# Shaping a nanobody against a probable Fe(2+)-trafficking protein

The target was the probable Fe(2+)-trafficking protein from Polaromonas sp.

Target sequence: MARMVKCIKLGREAEGLDFPPYPGPLGKRLWEEVSKEAWADWMKQQTMLVNENRLNLADARARQYLARQMEKHFFGDGADAVQGYVPPSA

Starting nanobody: EVQLVESGGGLVQPGGSLTLSCAASGFTLSGYFSAWYRQAPGKKRELVAGVFGPDDTVYMDSVKGRFTISRDNAKNSVYLQMNSLRAEDTAVYYCAALAYGPGRLHYWGQGTLVTVSS

Folding the sequences together gives this model.
């Protein structure tokens, strides 16, 4: 039986995530308020951010950037358009 | 070698108690979502309880007030105290260390059987 959440992005009940995808209170909120469907949409957007900014996922600064974009996407005013990214290394 | 090793499963009567233990080696458990999942026959695997830190825990609704998850960072271990056990708690229980974000692997234990029966 799938766990259902009232998804903040879809505005309706939908199947929730299998685990919190981020640590701490942000991860708990994602667990409680974000559906698998909405998460899949974020994963597409995350892939575009990775590709357009040539992010190296082994780099912790790139992962921190993506985490900030994730938080803005779900709970803020939306993730950056690609033009807003500034790489952590020069 | 990365390992998660569960212990403490077994047969227990309804209303009884059981403590599951999970020891991690080859990585630091506190850097992951440290959790117990369970799978009963014919059902999907479901999260039972998980730990982010001392004050950040999640529980499925049906176990709240009966089960307590804890993590001992010094022993690199996570525990599930199960009280007031019911027949519907019968399942294989899995220890898991799930990676946050992309670029890292999730780790799963082999499972320990808990049977709640008269």

Every structure and outcome here was computed rather than measured, with each effect judged by comparing predicted interfaces.

## CDR2, CDR3 and the target's proline-rich loop

The first candidate combined Val58→Leu in the nanobody's CDR2 with Leu98→Met in its CDR3 (numbered sequentially along the chain). The starting design could not be placed reliably on the target, so neither old residue had known contacts. Predicted affinity increased, and the pair became the baseline. Leu58 rested on the target's Pro20 and Trp31, and Met98 on its Phe19. Both probably offered useful nonpolar surface to these rings, though their contributions could not be separated.

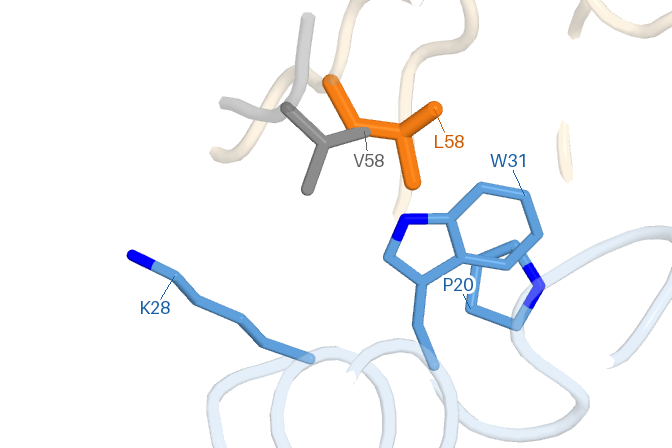
Val58→Leu near target Pro20, Lys28 and Trp31, with the old side chain in gray, the new one in orange and target residues in blue. These views use one predicted model apiece and draw its polar contacts as dashes; a bond that most other predictions lack is treated as absent in the text.

Leu58→Phe put an aromatic ring where leucine had met the target's Pro20 and Trp31. This was computed to be unfavorable. Phenylalanine kept Trp31 but lost Pro20, and the binder shifted, taking its Phe52 off target Gly24 and Lys28. New contacts formed elsewhere, but the rigid ring seemed a poorer fit for this spot.

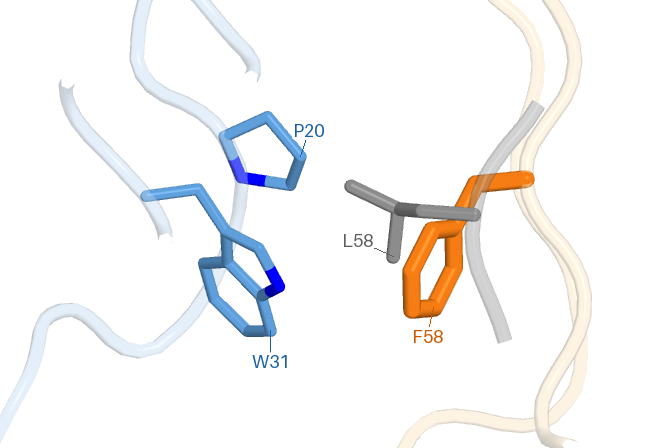
Leu58→Phe beside target Pro20 and Trp31.

In CDR3, Tyr100→Ile replaced a ring that lay across the target's Pro21, Tyr22 and Pro23. Predicted affinity decreased. Isoleucine reached only the first two, and binder Phe52 again left target Gly24 and Lys28. Aromatic faces stack well on prolines, and the shorter side chain probably could not cover the whole stretch.

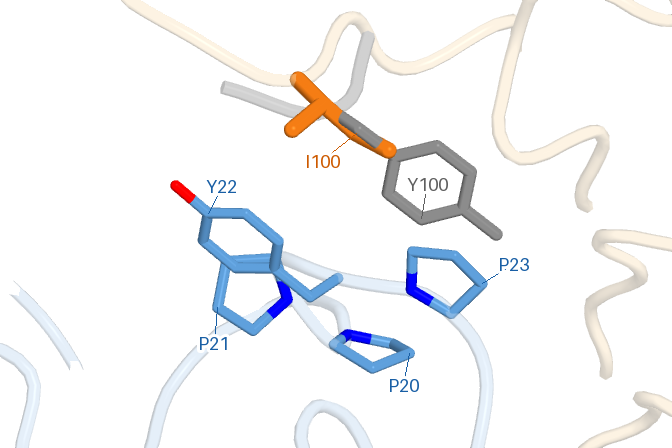
Tyr100→Ile along the target loop from Pro20 to Pro23.

Gly53→Ser added a small polar side chain where CDR2 had only grazed the target's Pro23 and Gly24. Predicted affinity probably decreased. Ser53 made a backbone-to-backbone hydrogen bond with Gly24, but binder Phe52 came away from Pro23 and Gly24, and Leu58 from target Pro20. The lost packing may have outweighed the new bond.

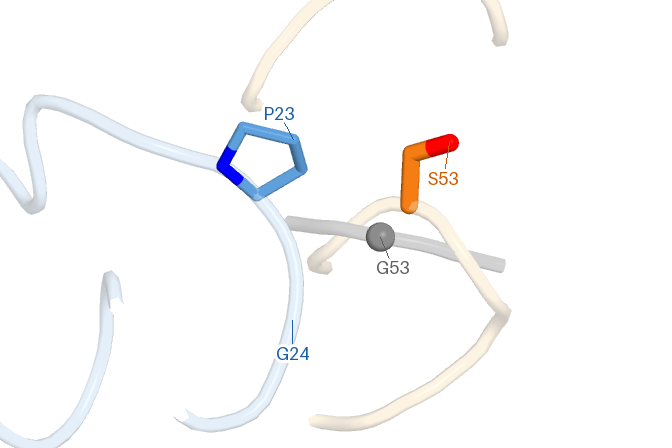
Gly53→Ser next to target Pro23 and Gly24.

Gly53→Phe placed a much larger group at the same lightly touching position. Predicted affinity was essentially unchanged, and the baseline kept glycine. Phe53 formed the same backbone bond and leaned on target Pro23, while binder Met60 picked up target Arg3 and Trp31. There was evidently room for a ring, but the contacts did not explain why these additions brought no gain.

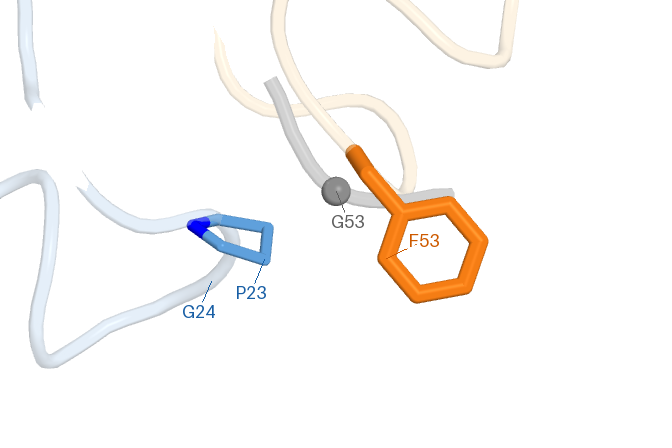
Gly53→Phe with target Pro23 and Gly24.

## CDR2 between the target's loop and helix

Leu58→Ile moved the branch point of the side chain touching Pro20, in the target's loop, and Trp31, in its neighboring helix. The change was computed to be favorable and entered the baseline. Isoleucine had the same two partners, so the contacts alone gave no explanation. Branching closer to the backbone may have made a snugger fit or steadied the binder's local strand.

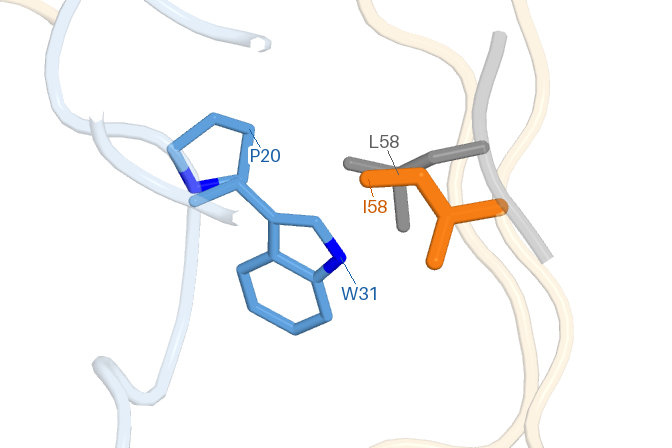
Leu58→Ile against target Pro20 and Trp31.

The next candidate paired Phe52→Tyr with Met98→Ile. Phe52 had nestled among the target's Pro20, Pro23, Gly24 and Lys28, and Met98 had touched its Phe19. Predicted affinity decreased sharply, and no reliable binding arrangement emerged. The added hydroxyl, the branched residue at 98 or both could have been responsible.

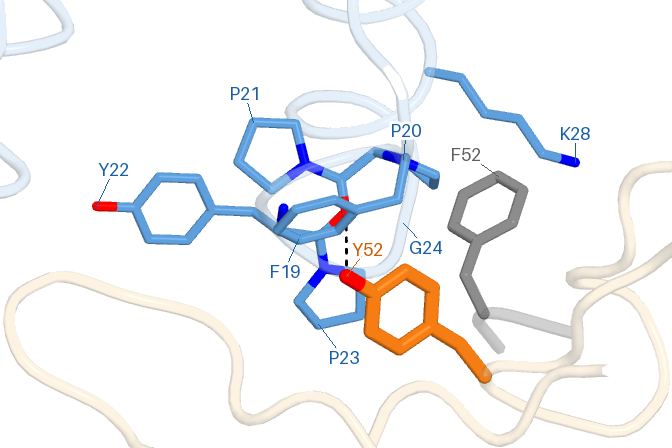
Phe52→Tyr from the paired change, with target residues Phe19 to Gly24 and Lys28.

Phe52→Tyr was then made alone, altering the same four-partner ring while keeping Met98. The computed effect was probably unfavorable. Tyr52 hydrogen-bonded to the backbone of target Pro20 and touched Pro20, Tyr22 and Pro23. However, the binder moved, and its Tyr100, Gly101 and Pro102 lost contacts with target Pro23, Pro21 and Gln46, respectively. Binder Lys44 also approached the like-charged target Lys36. Satisfying the hydroxyl may have pulled CDR3 out of place, and the milder outcome suggested that Met98→Ile had added to the previous loss.

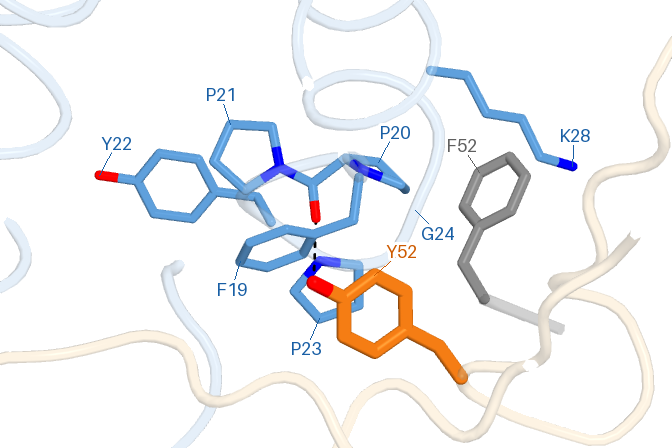
Phe52→Tyr alone, with target residues Phe19 to Gly24 and Lys28.

Thr57→Leu altered a CDR2 residue that had no consistent contact with the target. Predicted affinity increased, and Leu57 was carried forward. Leucine found no lasting partner either, but nearby Phe52 now also reached Gly27 in the target's helix. The benefit was plausibly indirect, through a small adjustment in how CDR2 presented that ring.

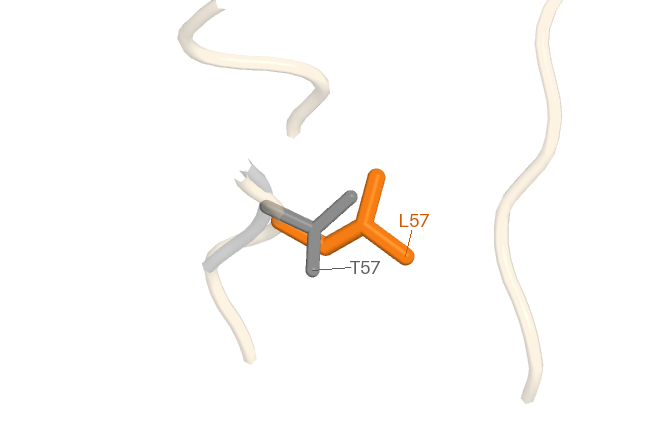
Thr57→Leu, with no target residue near enough to be shown.

Phe52→Trp enlarged the ring that now met target Pro20, Pro23, Gly24, Gly27 and Lys28. It was computed to be strongly unfavorable. Tryptophan hydrogen-bonded to the target backbone at Pro20 and Tyr22, but packed only against Tyr22 and Pro23. The binder shifted, separating its Ile58 from Pro20 and its Tyr100 from Tyr22 and Pro23. As with tyrosine, a larger ring bearing a hydrogen-bond donor appeared to gain local bonds at its neighbors' expense.

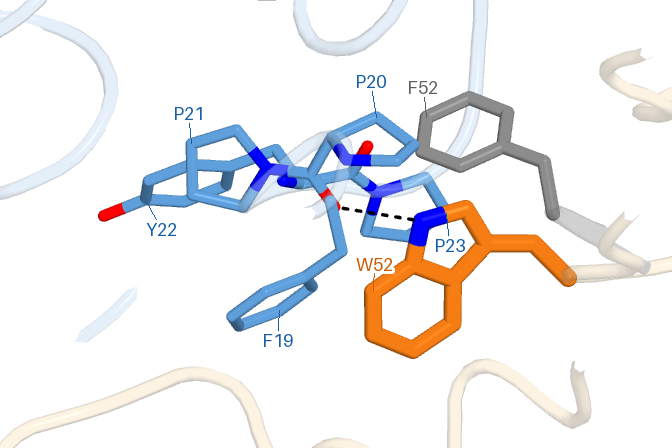
Phe52→Trp near target Phe19 to Pro23, with the old binder overlaid on the new pose.

Ile58→Met offered the target's Pro20 and Trp31 a longer, unbranched partner in place of isoleucine. A large decrease in predicted affinity followed. Methionine still touched both, but binder Gly101 lost its backbone bond to target Pro21, and binder Pro102 left target Gln46. A flexible chain may have positioned the binder less precisely than a compact, branched one.

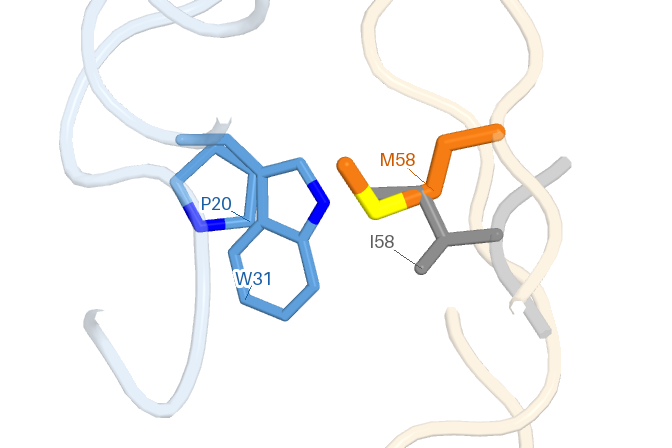
Ile58→Met beside target Pro20 and Trp31.

## Around the target's Phe19 and Pro20

In CDR1, Phe33→Trp expanded a ring that sat against the target's Phe19 and Pro20. Predicted affinity decreased steeply, and the binder could no longer be placed with confidence. The two fused rings may have been too bulky for the site.

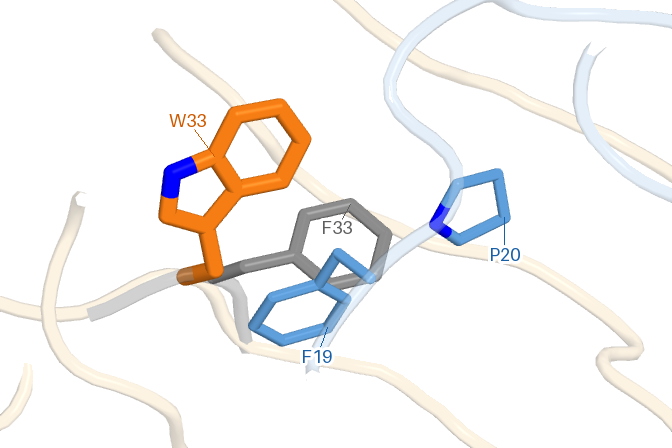
Phe33→Trp by target Phe19 and Pro20, with the old binder superimposed on the new pose.

Ile58→Leu revisited the contact with target Pro20 and Trp31, this time with Leu57 next door. The swap was computed to be unfavorable. Both contacts survived, while binder Arg104 came close to target Arg63. Repulsion between those positive charges may have contributed, and the result agreed with the earlier preference for isoleucine's shape.

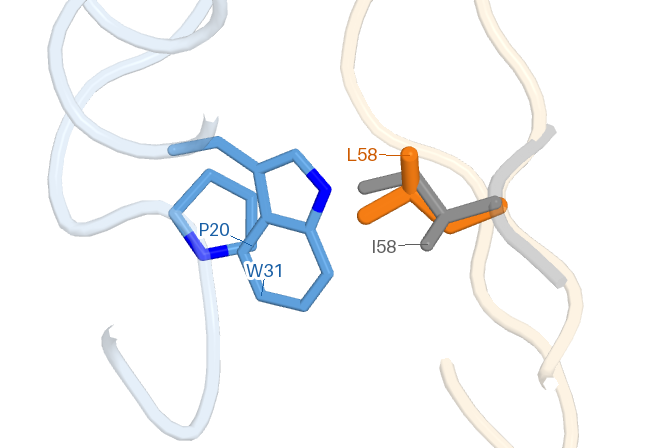
Ile58→Leu facing target Pro20 and Trp31.

Another candidate joined Phe33→Asp, at the contact with target Phe19 and Pro20, to Pro102→Gln, where CDR3 touched the target's Gln46 and Leu57. Together they were computed to be highly unfavorable, leaving no dependable pose. Burying a charge against nonpolar rings is usually costly, and removing a proline can loosen a loop, so either change might have done the damage.

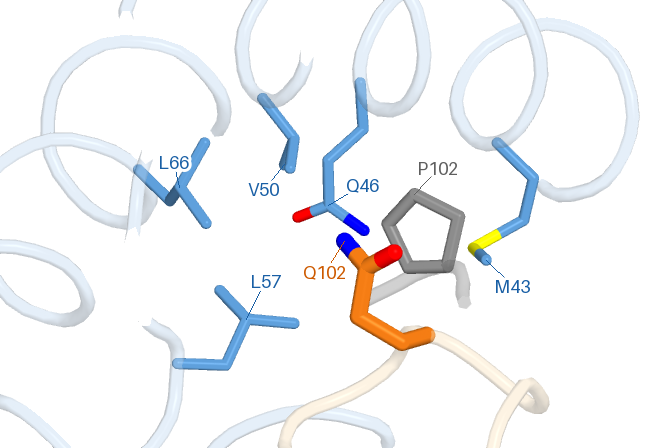
Pro102→Gln among target Met43, Gln46, Val50, Leu57 and Leu66, with the old binder overlaid on the new pose.

Ser34→Met came together with Phe52→Tyr. Ser34, in CDR1, had no regular target partner, whereas Phe52 bridged the target's loop and helix. Predicted affinity decreased greatly, and the binder's placement became uncertain. Tyrosine alone had probably been a liability on an earlier baseline. Methionine may have added crowding within the nanobody, but it was never tested separately.

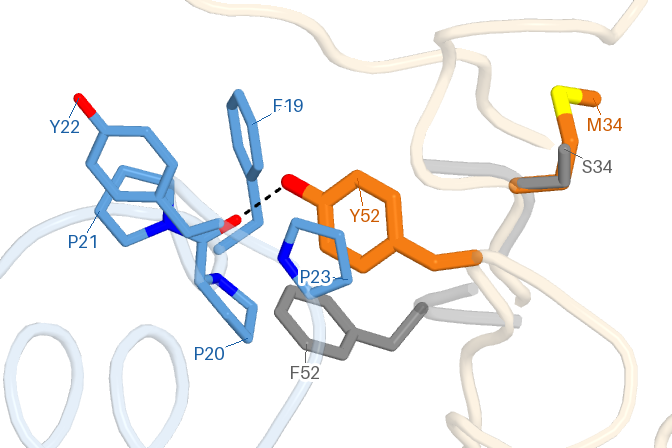
Ser34→Met and Phe52→Tyr near target Phe19 to Pro23, with the old binder laid over the new pose.

Ala99→Trp put the largest side chain at a CDR3 position that had just brushed the target's Phe19 and Pro21. The computed effect was very unfavorable, with no convincing complex. Alanine's light contact did not necessarily signal empty space, and tryptophan may have disturbed the CDR3 residues on either side.

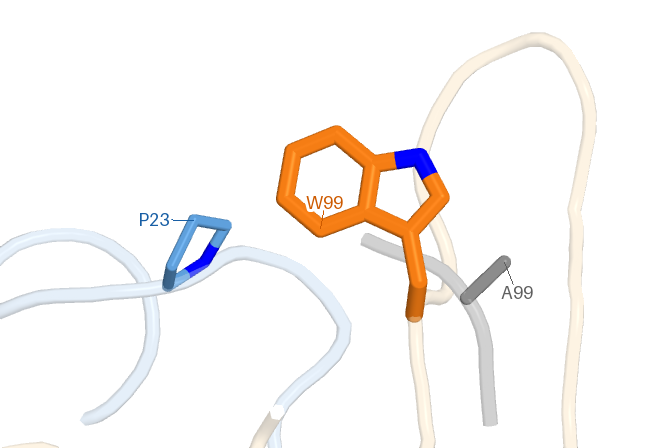
Ala99→Trp with target Pro23.

Phe33→Ile exchanged the ring on target Phe19 and Pro20 for a smaller, branched hydrocarbon. Predicted affinity decreased by a wide margin, and no trustworthy pose remained. Taken with the tryptophan result, this suggested that the site needed phenylalanine's size and flat face as well as its nonpolar character.

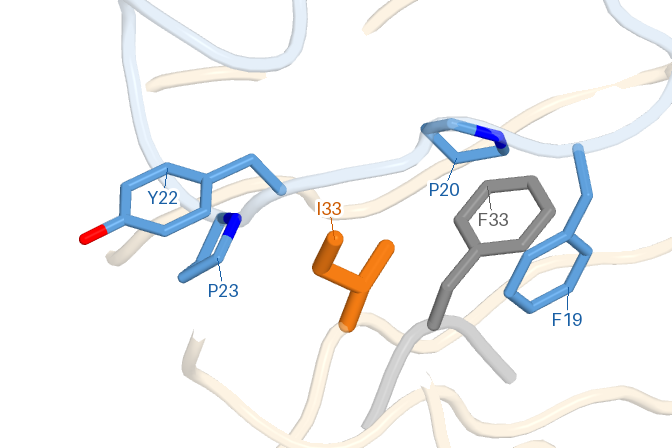
Phe33→Ile near target Phe19, Pro20, Tyr22 and Pro23.

Met98→Arg and His106→Asn replaced two CDR3 residues that both leaned on the target's Phe19. The combination was computed to be unfavorable. Arg98 kept that contact and formed a salt bridge with target Asp18, but Asn106 had no stable partner, and binder Arg104 drew near target Arg63. The salt bridge perhaps failed to repay the lost packing and added repulsion, although neither change could be blamed alone.

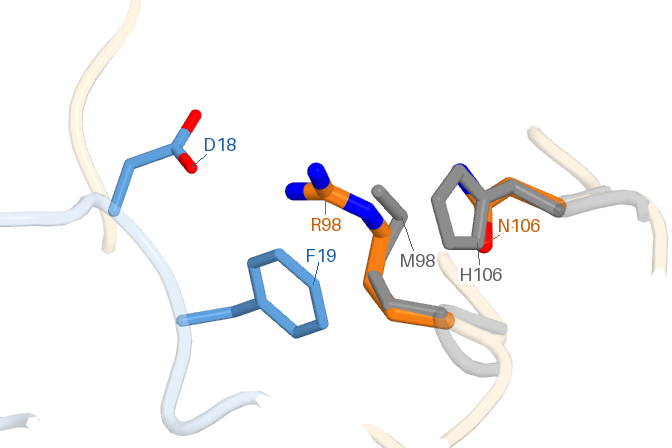
Met98→Arg and His106→Asn beside target Asp18 and Phe19.

## The whole interface

The best design overall was the baseline established by Thr57→Leu, which also carried Val58→Ile and Leu98→Met relative to the start. Its predicted affinity was far higher than the starting nanobody's, and its interface was modelled with moderate confidence.

Final nanobody: EVQLVESGGGLVQPGGSLTLSCAASGFTLSGYFSAWYRQAPGKKRELVAGVFGPDDLIYMDSVKGRFTISRDNAKNSVYLQMNSLRAEDTAVYYCAAMAYGPGRLHYWGQGTLVTVSS

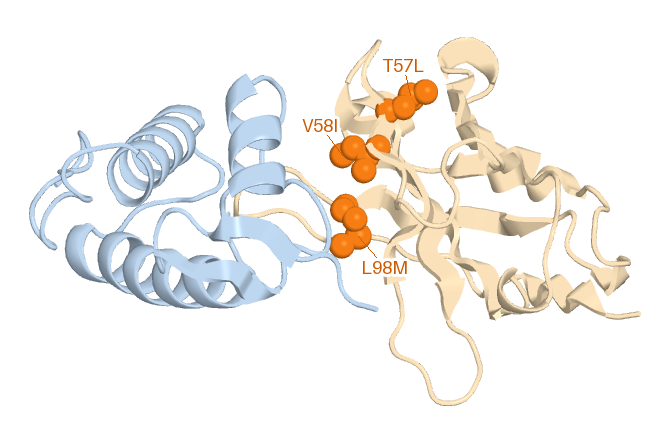
The final complex, with the target in pale blue, the binder in pale orange and the side chains that differ from the start as orange spheres.

The predictions favored a binder that covered the target's ring-rich stretch from Phe19 to Pro23, along with Trp31, using closely fitted, mostly nonpolar side chains. They preferred phenylalanine at binder position 33, against Phe19 and Pro20, and at 52, spanning loop and helix. Position 58 did best with compact, branched isoleucine on Pro20 and Trp31, while leucine at 57 seemed to help indirectly.

In CDR3, the favored arrangement had Met98 and His106 on target Phe19, a small residue at 99, and Tyr100 across target Pro21 to Pro23. Gly101 bonded to the backbone of target Pro21, and Pro102 met target Gln46 and Leu57. Three untested framework residues completed the interface: Tyr37 hydrogen-bonded to the backbone of target Asp18, Leu47 touched target Trp31, and Met60 touched target Arg3.

The predictions argued against larger rings at binder positions 33 and 52, an aliphatic replacement at 33, an aromatic or long flexible chain at 58, and bulk at 99. They also gave little reason to add a hydrogen bond or salt bridge when it came at the cost of existing packing on the target's loop.